Nanobody edits against a Vulcanisaeta CoA-binding protein

The target was a CoA-binding protein from the archaeon Vulcanisaeta, possibly a single domain of it. The site was a patch of helix and neighbouring loop, and the binder was a nanobody (VHH) of 113 residues. All structures and binding outcomes here came from computational prediction, and none was measured.

Target sequence: MDPKLEVLFNPGTVALIGATLREGSVGAVITRTLLEKFKGEVYLVNPSYNELLGRKVYKSVLDVPGNVDLAIIVTPAPTVPRIMRECAMKGVRVAIIISGGFSETGGIWR

Starting nanobody: DVQLQASGGGSVQAGGSLRLSCVASQNIVSKYTMGWYRQVPGSQRERVALILGDMINYAGSVEGRFTISRDNAKNSIYLQMNNLKPEDSAVYYCRALRGNSYWGQGTQVTVSS

This is the structural model for those sequences.
Amino acid sequence: MDPKLEVLFNPGTVALIGATLREGSVGAVITRTLLEKFKGEVYLVNPSYNELLGRKVYKSVLDVPGNVDLAIIVTPAPTVPRIMRECAMKGVRVAIIISGGFSETGGIWR
Amino acid sequence: DVQLQASGGGSVQAGGSLRLSCVASQNIVSKYTMGWYRQVPGSQRERVALILGDMINYAGSVEGRFTISRDNAKNSIYLQMNNLKPEDSAVYYCRALRGNSYWGQGTQVTVSS
Repeated sequence: MDPKLEVLFNPGTVALIGATLREGSVGAVITRTLLEKFKGEVYLVNPSYNELLGRKVYKSVLDVPGNVDLAIIVTPAPTVPRIMRECAMKGVRVAIIISGGFSETGGIWR
Repeated sequence: DVQLQASGGGSVQAGGSLRLSCVASQNIVSKYTMGWYRQVPGSQRERVALILGDMINYAGSVEGRFTISRDNAKNSIYLQMNNLKPEDSAVYYCRALRGNSYWGQGTQVTVSS
């Protein structure tokens, strides 16, 4: 199996960039699902929070203390290029981009 | 195997400048994420500036005042620190990152009022 596909399906460590509990958002669904179902290490990243559900929230993926296998990016589209550069600097192995609003005027952070 | 030698620390008054240097023992500066971190006693090391290729990242608290640069021929990175403030006082560490991290010895920066 391609090493990047292996990491995609079997990551040991995941960073959720755009973690939030804001009701109705895609980010909240992903945050809750990861914390409930993912058995490896989860790091929550969002500059708007210090803590979510009793878990530390980091301002940037660059501040996460361990290696990151998979980054899941659920931030507005205009932020994605900068976030991808930070992921490259961190040495993130695979990134999944789920960013985008539910409306054409959306793309604003949710 | 990888050794990093940081230098250039010292004491200055607020508003002053210092330039830190870090020399790597191997030809890695063009290949690794290189950077500067700082630590105040009792706290964790915090990111100051990183460089990888043409990509540069600064902590918000230093953006506009600090400039990271590199010289691949000298296998070195630098941190130009201008308009220094007392809250910049810390031990500054050079770091090389590629999967694992390599850290230099710290160099003390002290900024007085």

Residues were numbered sequentially along each chain, without an antibody numbering scheme. In the starting model, the target's helical M89 lay against the binder's T33 in CDR1 and L50, L52 and N57 in CDR2, and T33 also hydrogen-bonded to its backbone. The target's L62 met L50, N57 and the framework residue R47, which formed a salt bridge with the target's D63. The binder's M55 rested against the target's R85. Each variant was made from, and compared with, the best design so far, called the parent sequence.

Variant 1. G99N, in CDR3, seemed to leave predicted affinity about where it was. The glycine had only grazed the target's N67, whereas the asparagine made a backbone hydrogen bond with it. Meanwhile the binder's L50 lost its contact with the target's M89, so a gain and a loss may have cancelled. The edit was not kept.

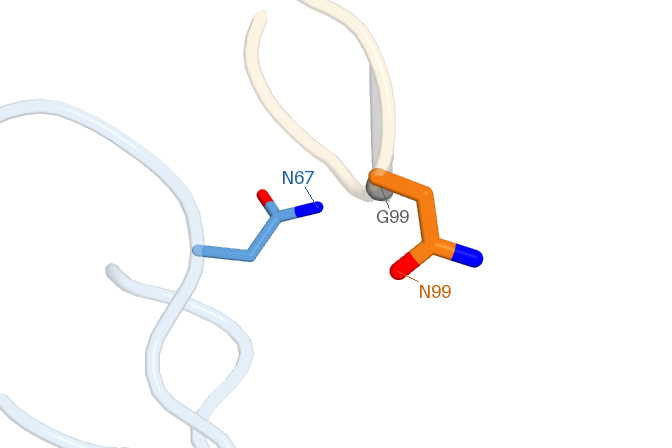
G99N beside the target's N67, with the old side chain in gray, the new one in orange and target residues in blue, as in all the close-ups. The close-ups each come from a single predicted structure, whose polar contacts are dashed; the text counts only contacts that most of the models share.

Variant 2. With G99R and N100R, both in CDR3, predicted binding surpassed that of the parent sequence. R99 made a backbone hydrogen bond with the target's N67 but brought its positive charge near the target's R93. Position 100 had no lasting contact before or after. Since a similar bond had brought no net gain in variant 1, the contacts did not explain the improvement. Both edits were carried forward.

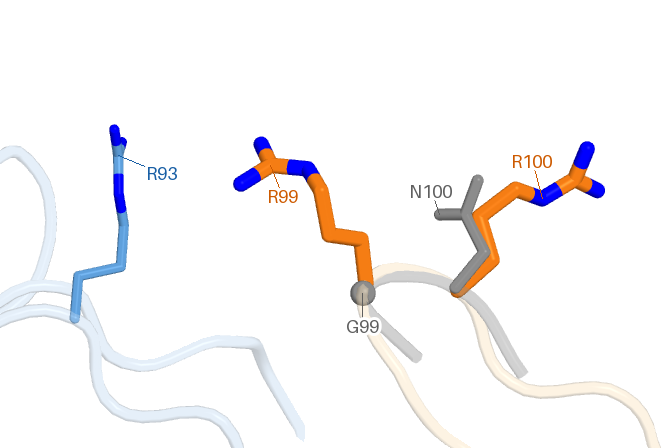
G99R and N100R, with the target's R93.

Variant 3. When L50I and I51K in CDR2 were introduced with R98I in CDR3, the predicted verdict was severe impairment. L50 had lain against the target's L62 and M89, while I51 and R98 had only brushed its M89 and K90, respectively. The variant could not be placed reliably on the target. Altered branching at 50 or a charge at the hydrophobic position 51 may have been responsible, but neither was tested alone.

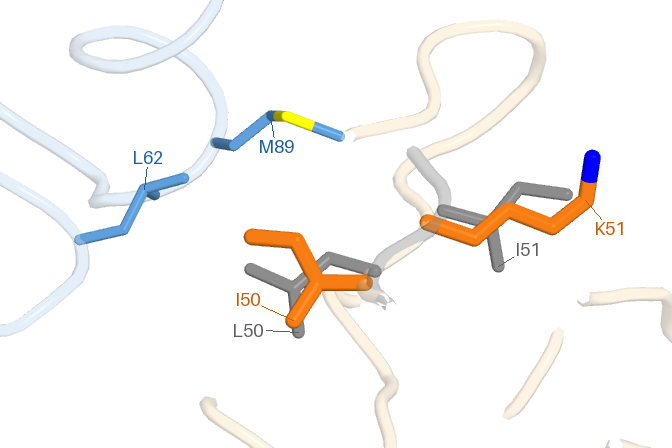
L50I and I51K, with the target's L62 and M89.

Variant 4. With L52N and M55Y in CDR2 and L97N in CDR3, predicted binding fell steeply. All three original side chains had touched the target's M89, L97 only lightly, and M55 had also reached R85. No trustworthy binding arrangement emerged. Changing so much of the greasy surface around one methionine was a plausible cause.

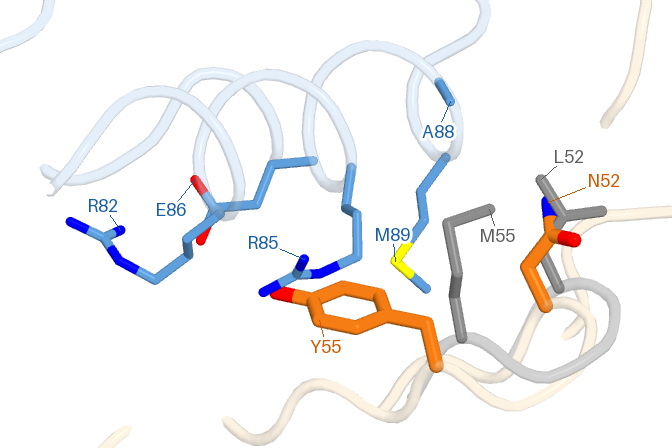
M55Y and L52N, with the target's R82, R85, E86, A88 and M89.

Variant 5. When L52N, L97N and the CDR3 edit S101D were put into the binder, computed affinity dropped sharply. N52 only skimmed the target's M89, N97 lost the leucine's faint contact with it, and the binder's T33 stopped resting against it. Position 101 found no partner as either serine or aspartate. The methionine had apparently lost much of its cover, with nothing gained in exchange.

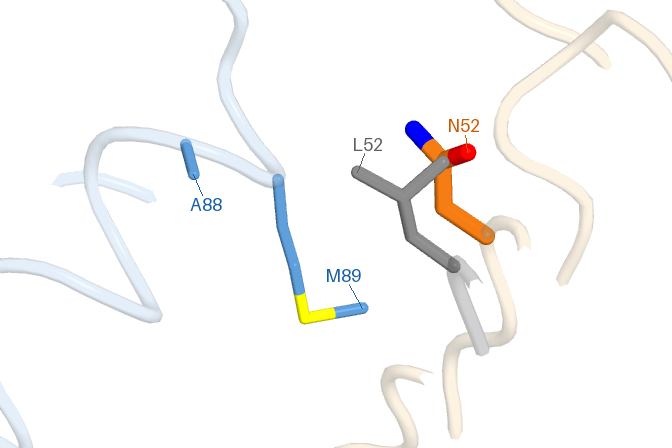
L52N, with the target's A88 and M89.

Variant 6. For L97N alone, the best computational guess was unchanged binding. The leucine had made only glancing contact with the target's M89, and the asparagine was similarly loose against M89 and K90. In this pose the position seemed to contribute little, and the edit was not kept.

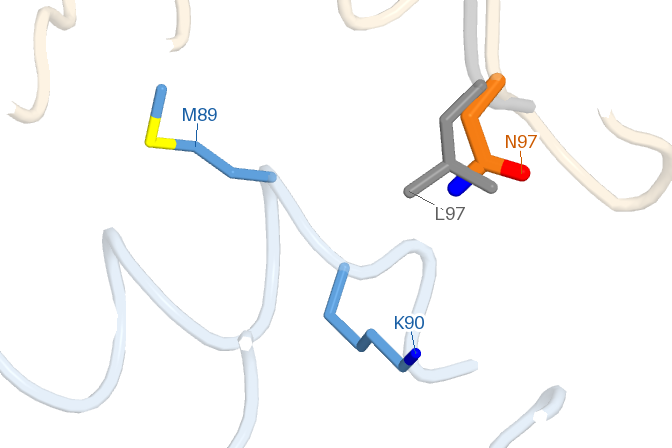
L97N, with the target's M89 and K90.

Variant 7. L52N alone appeared to leave predicted affinity lower. The asparagine still lay against the target's M89, as the leucine had, but made no hydrogen bond to it. An amide is costly to strip of water unless it finds a polar partner, which probably made it the poorer neighbour here. The parent sequence remained variant 2.

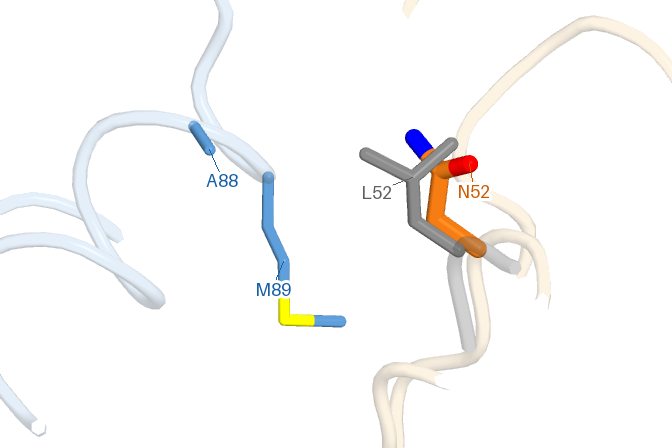
L52N, with the target's A88 and M89.

Variant 8. With T33M in CDR1, L52N and S101D together, modelled binding exceeded that of the parent sequence. The pose shifted. M33 kept contact with the target's M89 but gave up the threonine's hydrogen bond to its backbone, and N52 now made such a bond, supplying the partner it had lacked in variant 7. D101, where serine had been idle, met the target's P65 and hydrogen-bonded to the backbone of G66.

Elsewhere, the binder's Y37 gained a hydrogen bond to the target's D63, and its R95 bonded to the backbone of L62 and V64. Binder L50 lost target M89, M55 lost R85, and R99 lost its bond to N67. The new polar network plausibly outweighed these losses, although no single edit could be credited. All three were carried forward.

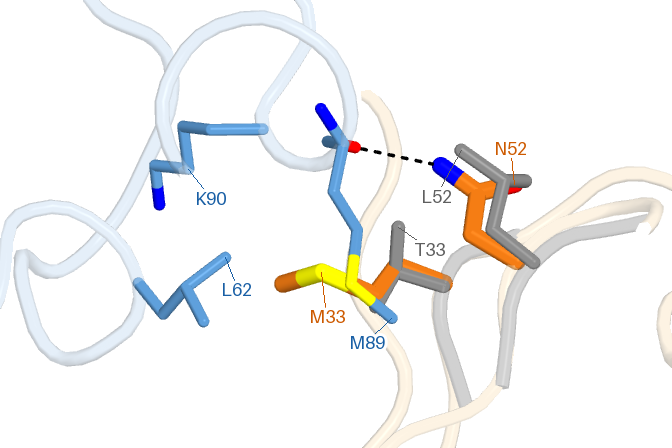
T33M and L52N, with the target's L62, M89 and K90 and the old binder laid onto the new pose.

Variant 9. Once L50W and I56L were introduced in CDR2, the prediction was of greatly impaired binding. L50 had sat against the target's L62, while I56 had scarcely reached M89. The model found no dependable placement for the variant. Tryptophan may have been too large for the space beside L62, though I56L could have contributed.

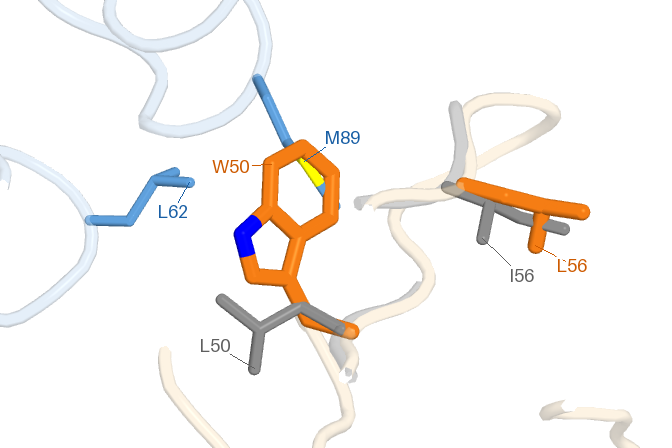
L50W and I56L, with the target's L62 and M89 and the variant laid onto the parent's pose.

Variant 10. With M33V and the CDR3 edit R95F in place, predicted binding fell. The shorter valine only grazed the target's M89 and K90, and phenylalanine could not replace the arginine's hydrogen bonds to the backbone of L62 and V64. The binder's Y37 lost its bond to D63, and its N52 and N57 lost close contact with M89. L50 regained M89 and R99 made a main-chain bond with N67, apparently too little to compensate.

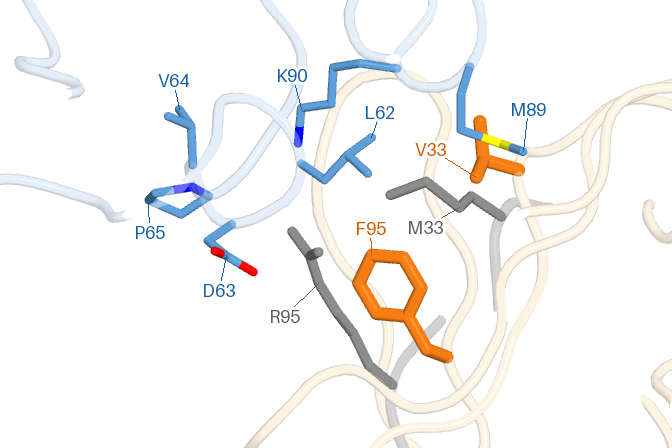
R95F and M33V, with the target's L62, D63, V64, P65, M89 and K90.

Variant 11. When R95S alone was put into the binder, predicted affinity plunged. Serine no longer reached the backbone of the target's L62 and V64. The binder's Y37 again lost D63, and its L97 came away from the target's G66 and K90. Arginine's length and hydrogen-bond donors thus seemed to anchor this region, and to be worth more than the cost of sitting near the positive K90.

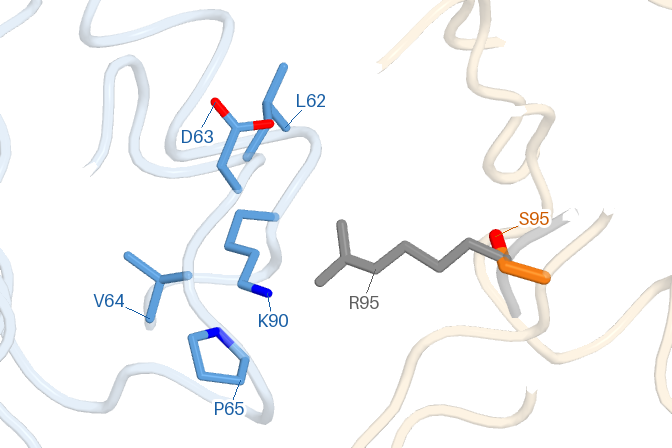
R95S, with the target's L62, D63, V64, P65 and K90.

Variant 12. For N52D with L97Y, the expectation was much weaker binding. D52 stayed against the target's M89 but lost the bond to its backbone, as would follow if asparagine had been donating to a carbonyl, which a carboxylate cannot do. Y97 kept the leucine's contacts with the target's G66 and K90 and added a bond to the G66 backbone. An unpaired charge at 52 was a likely liability, but the tyrosine was not cleared of blame.

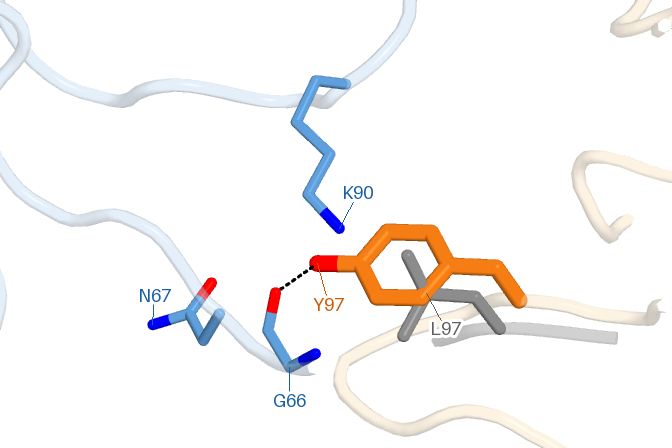
L97Y, with the target's G66, N67 and K90.

Variant 13. L50P with L97Y seemed to leave modelled affinity far lower. Y97 made the same contacts as in variant 12. Proline only brushed the target's L62 and M89, and the binder's M55 lost the target's A88. Proline may have distorted the strand leading into CDR2, although the tyrosine, common to both variants, remained a suspect.

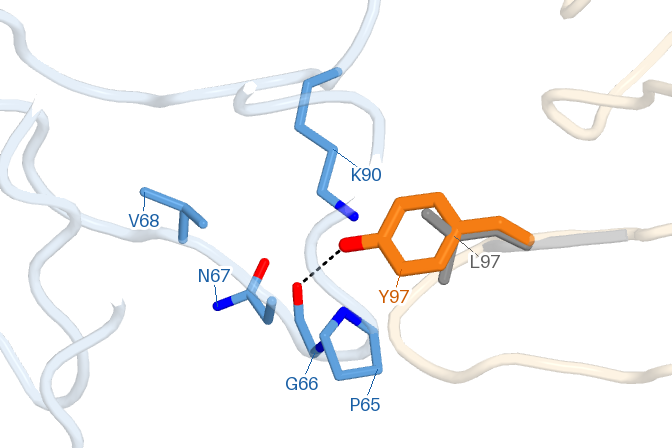
L97Y, with the target's P65, G66, N67, V68 and K90.

Variant 14. Predicted binding by the L97N variant surpassed that of the parent sequence. Where leucine had merely leaned on the target's G66 and K90, asparagine hydrogen-bonded to K90 and to the backbone of P65. The binder's R95 also settled against D63, and its R99 regained the backbone bond with N67 and lay against that residue. The same edit had been neutral in variant 6, so the shifted pose had presumably brought polar partners within reach. L97N was carried forward.

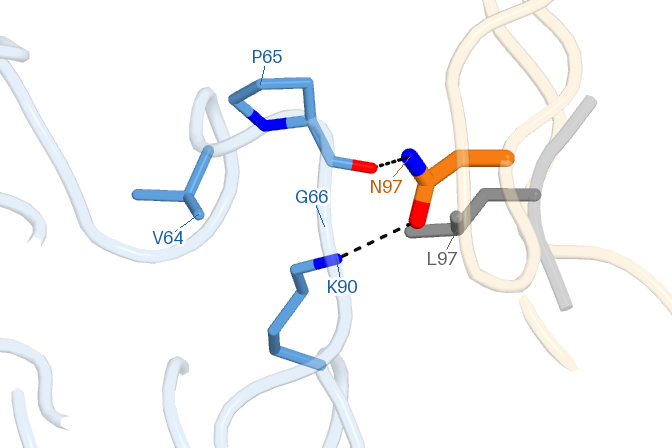
L97N, with the target's V64, P65, G66 and K90.

Variant 15. When L50Y and N57D were introduced in CDR2, the computed verdict was heavy impairment. Y50 kept contact with the target's L62, bonded to its backbone and reached M89. D57 exchanged contacts with L62 and M89 for salt bridges with R82 and R85, close to the like-charged E86. The binder's M33 gained the target's K90, but N52 lost its close fit against M89. Disturbance around the methionine, or repulsion from E86, may have outweighed the attractive new contacts.

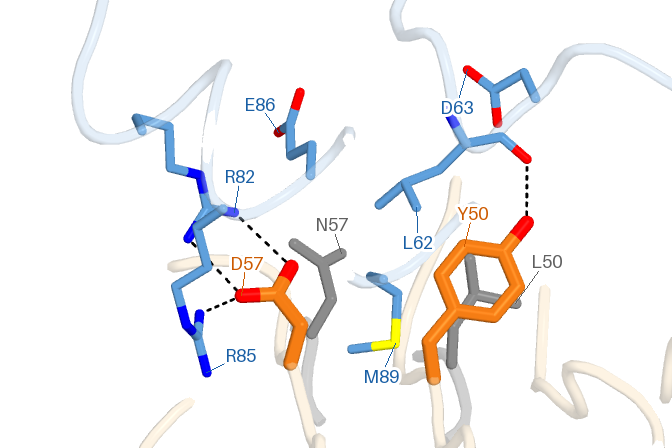
N57D and L50Y, with the target's L62, D63, R82, R85, E86 and M89.

Variant 16. With L50F and D101V in place, predicted binding fell a long way. F50 touched the target's M89 as well as L62, and V101 stayed against P65. The binder's R95 traded its snug contact with D63 for a bond to that residue's backbone, and R99 no longer lay against N67. These modest changes did not account for so large a loss.

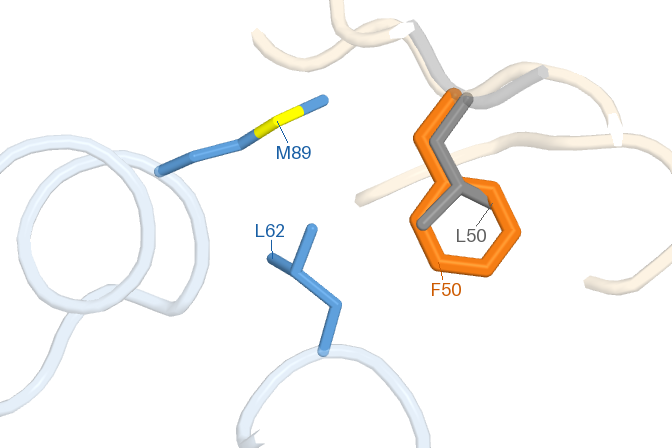
L50F, with the target's L62 and M89.

Variant 17. When R99H was put into the binder, predicted affinity held about level. Histidine lay against the target's N67 and hydrogen-bonded to it, in place of the arginine's backbone bond. Together with variant 1, this suggested a tolerant position. The parent sequence kept R99.

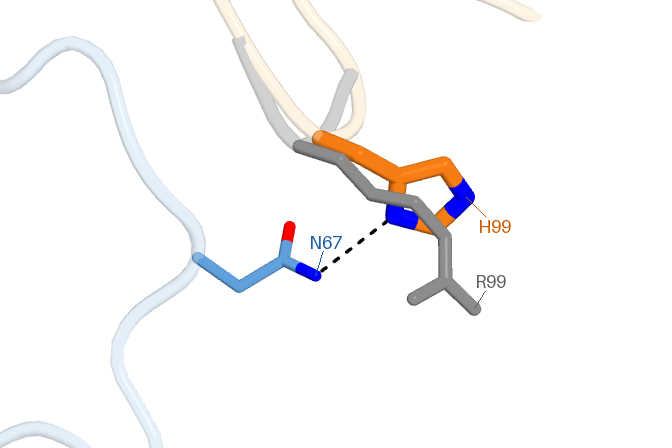
R99H, with the target's N67.

Variant 18. For N97G with D101N, the model's guess was greatly weakened binding. Glycine lost both hydrogen bonds, to the target's P65 and K90, and N101 only skimmed P65. The binder's Y37 lost its bond to D63, while R95 lost its bond to L62 and its contact with D63. The polar network seemed to loosen as a unit, though the two edits were not separated.

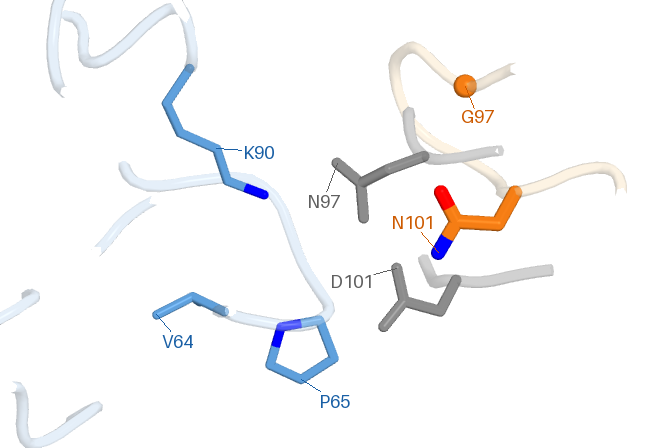
N97G and D101N, with the target's V64, P65 and K90.

Variant 19. M55Y appeared to leave predicted affinity where it was. Tyrosine covered the target's A88 and M89 just as methionine had, suggesting that either large side chain could serve in this pose. The edit was not kept.

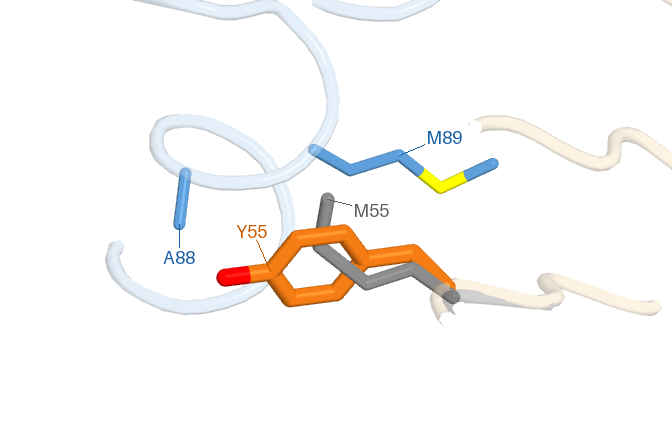
M55Y, with the target's A88 and M89.

The best design overall was variant 14, carrying T33M, L52N, L97N, G99R, N100R and S101D. It was predicted to bind far better than the start, with a confidently modelled interface. That model also showed the binder's framework Q44 against the target's N50, and a main-chain hydrogen bond between its R100 and the target's P65.

Final nanobody: DVQLQASGGGSVQAGGSLRLSCVASQNIVSKYMMGWYRQVPGSQRERVALINGDMINYAGSVEGRFTISRDNAKNSIYLQMNNLKPEDSAVYYCRANRRRDYWGQGTQVTVSS

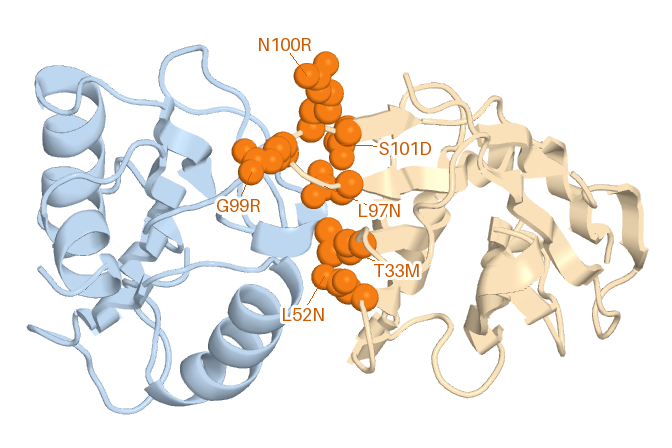
The whole final complex, with the target in pale blue, the binder in pale orange and the side chains that differ from the start as orange spheres.

For this target, the predictions favored a close cover over L62 and M89, supplied by the binder's M33, L50, N52, M55 and N57. Leucine was the safest choice at 50, since every replacement fared far worse, although always alongside other edits. Asparagine suited 52 only when it could bond to the M89 backbone, while 55 accepted methionine or tyrosine.

They also favored hydrogen bonds along the target's L62 to N67 stretch and to K90. These called for a long donor, arginine, at binder position 95 and a small amide at 97, supported by Y37 and R47 at the target's D63. Aspartate at 101 was worth retaining, on evidence from combined edits, and position 99 was permissive. The things to avoid were loss of R95, unpartnered polar groups against M89 and, less certainly, aromatic rings or proline at 50 and acidic side chains at 52 or 57.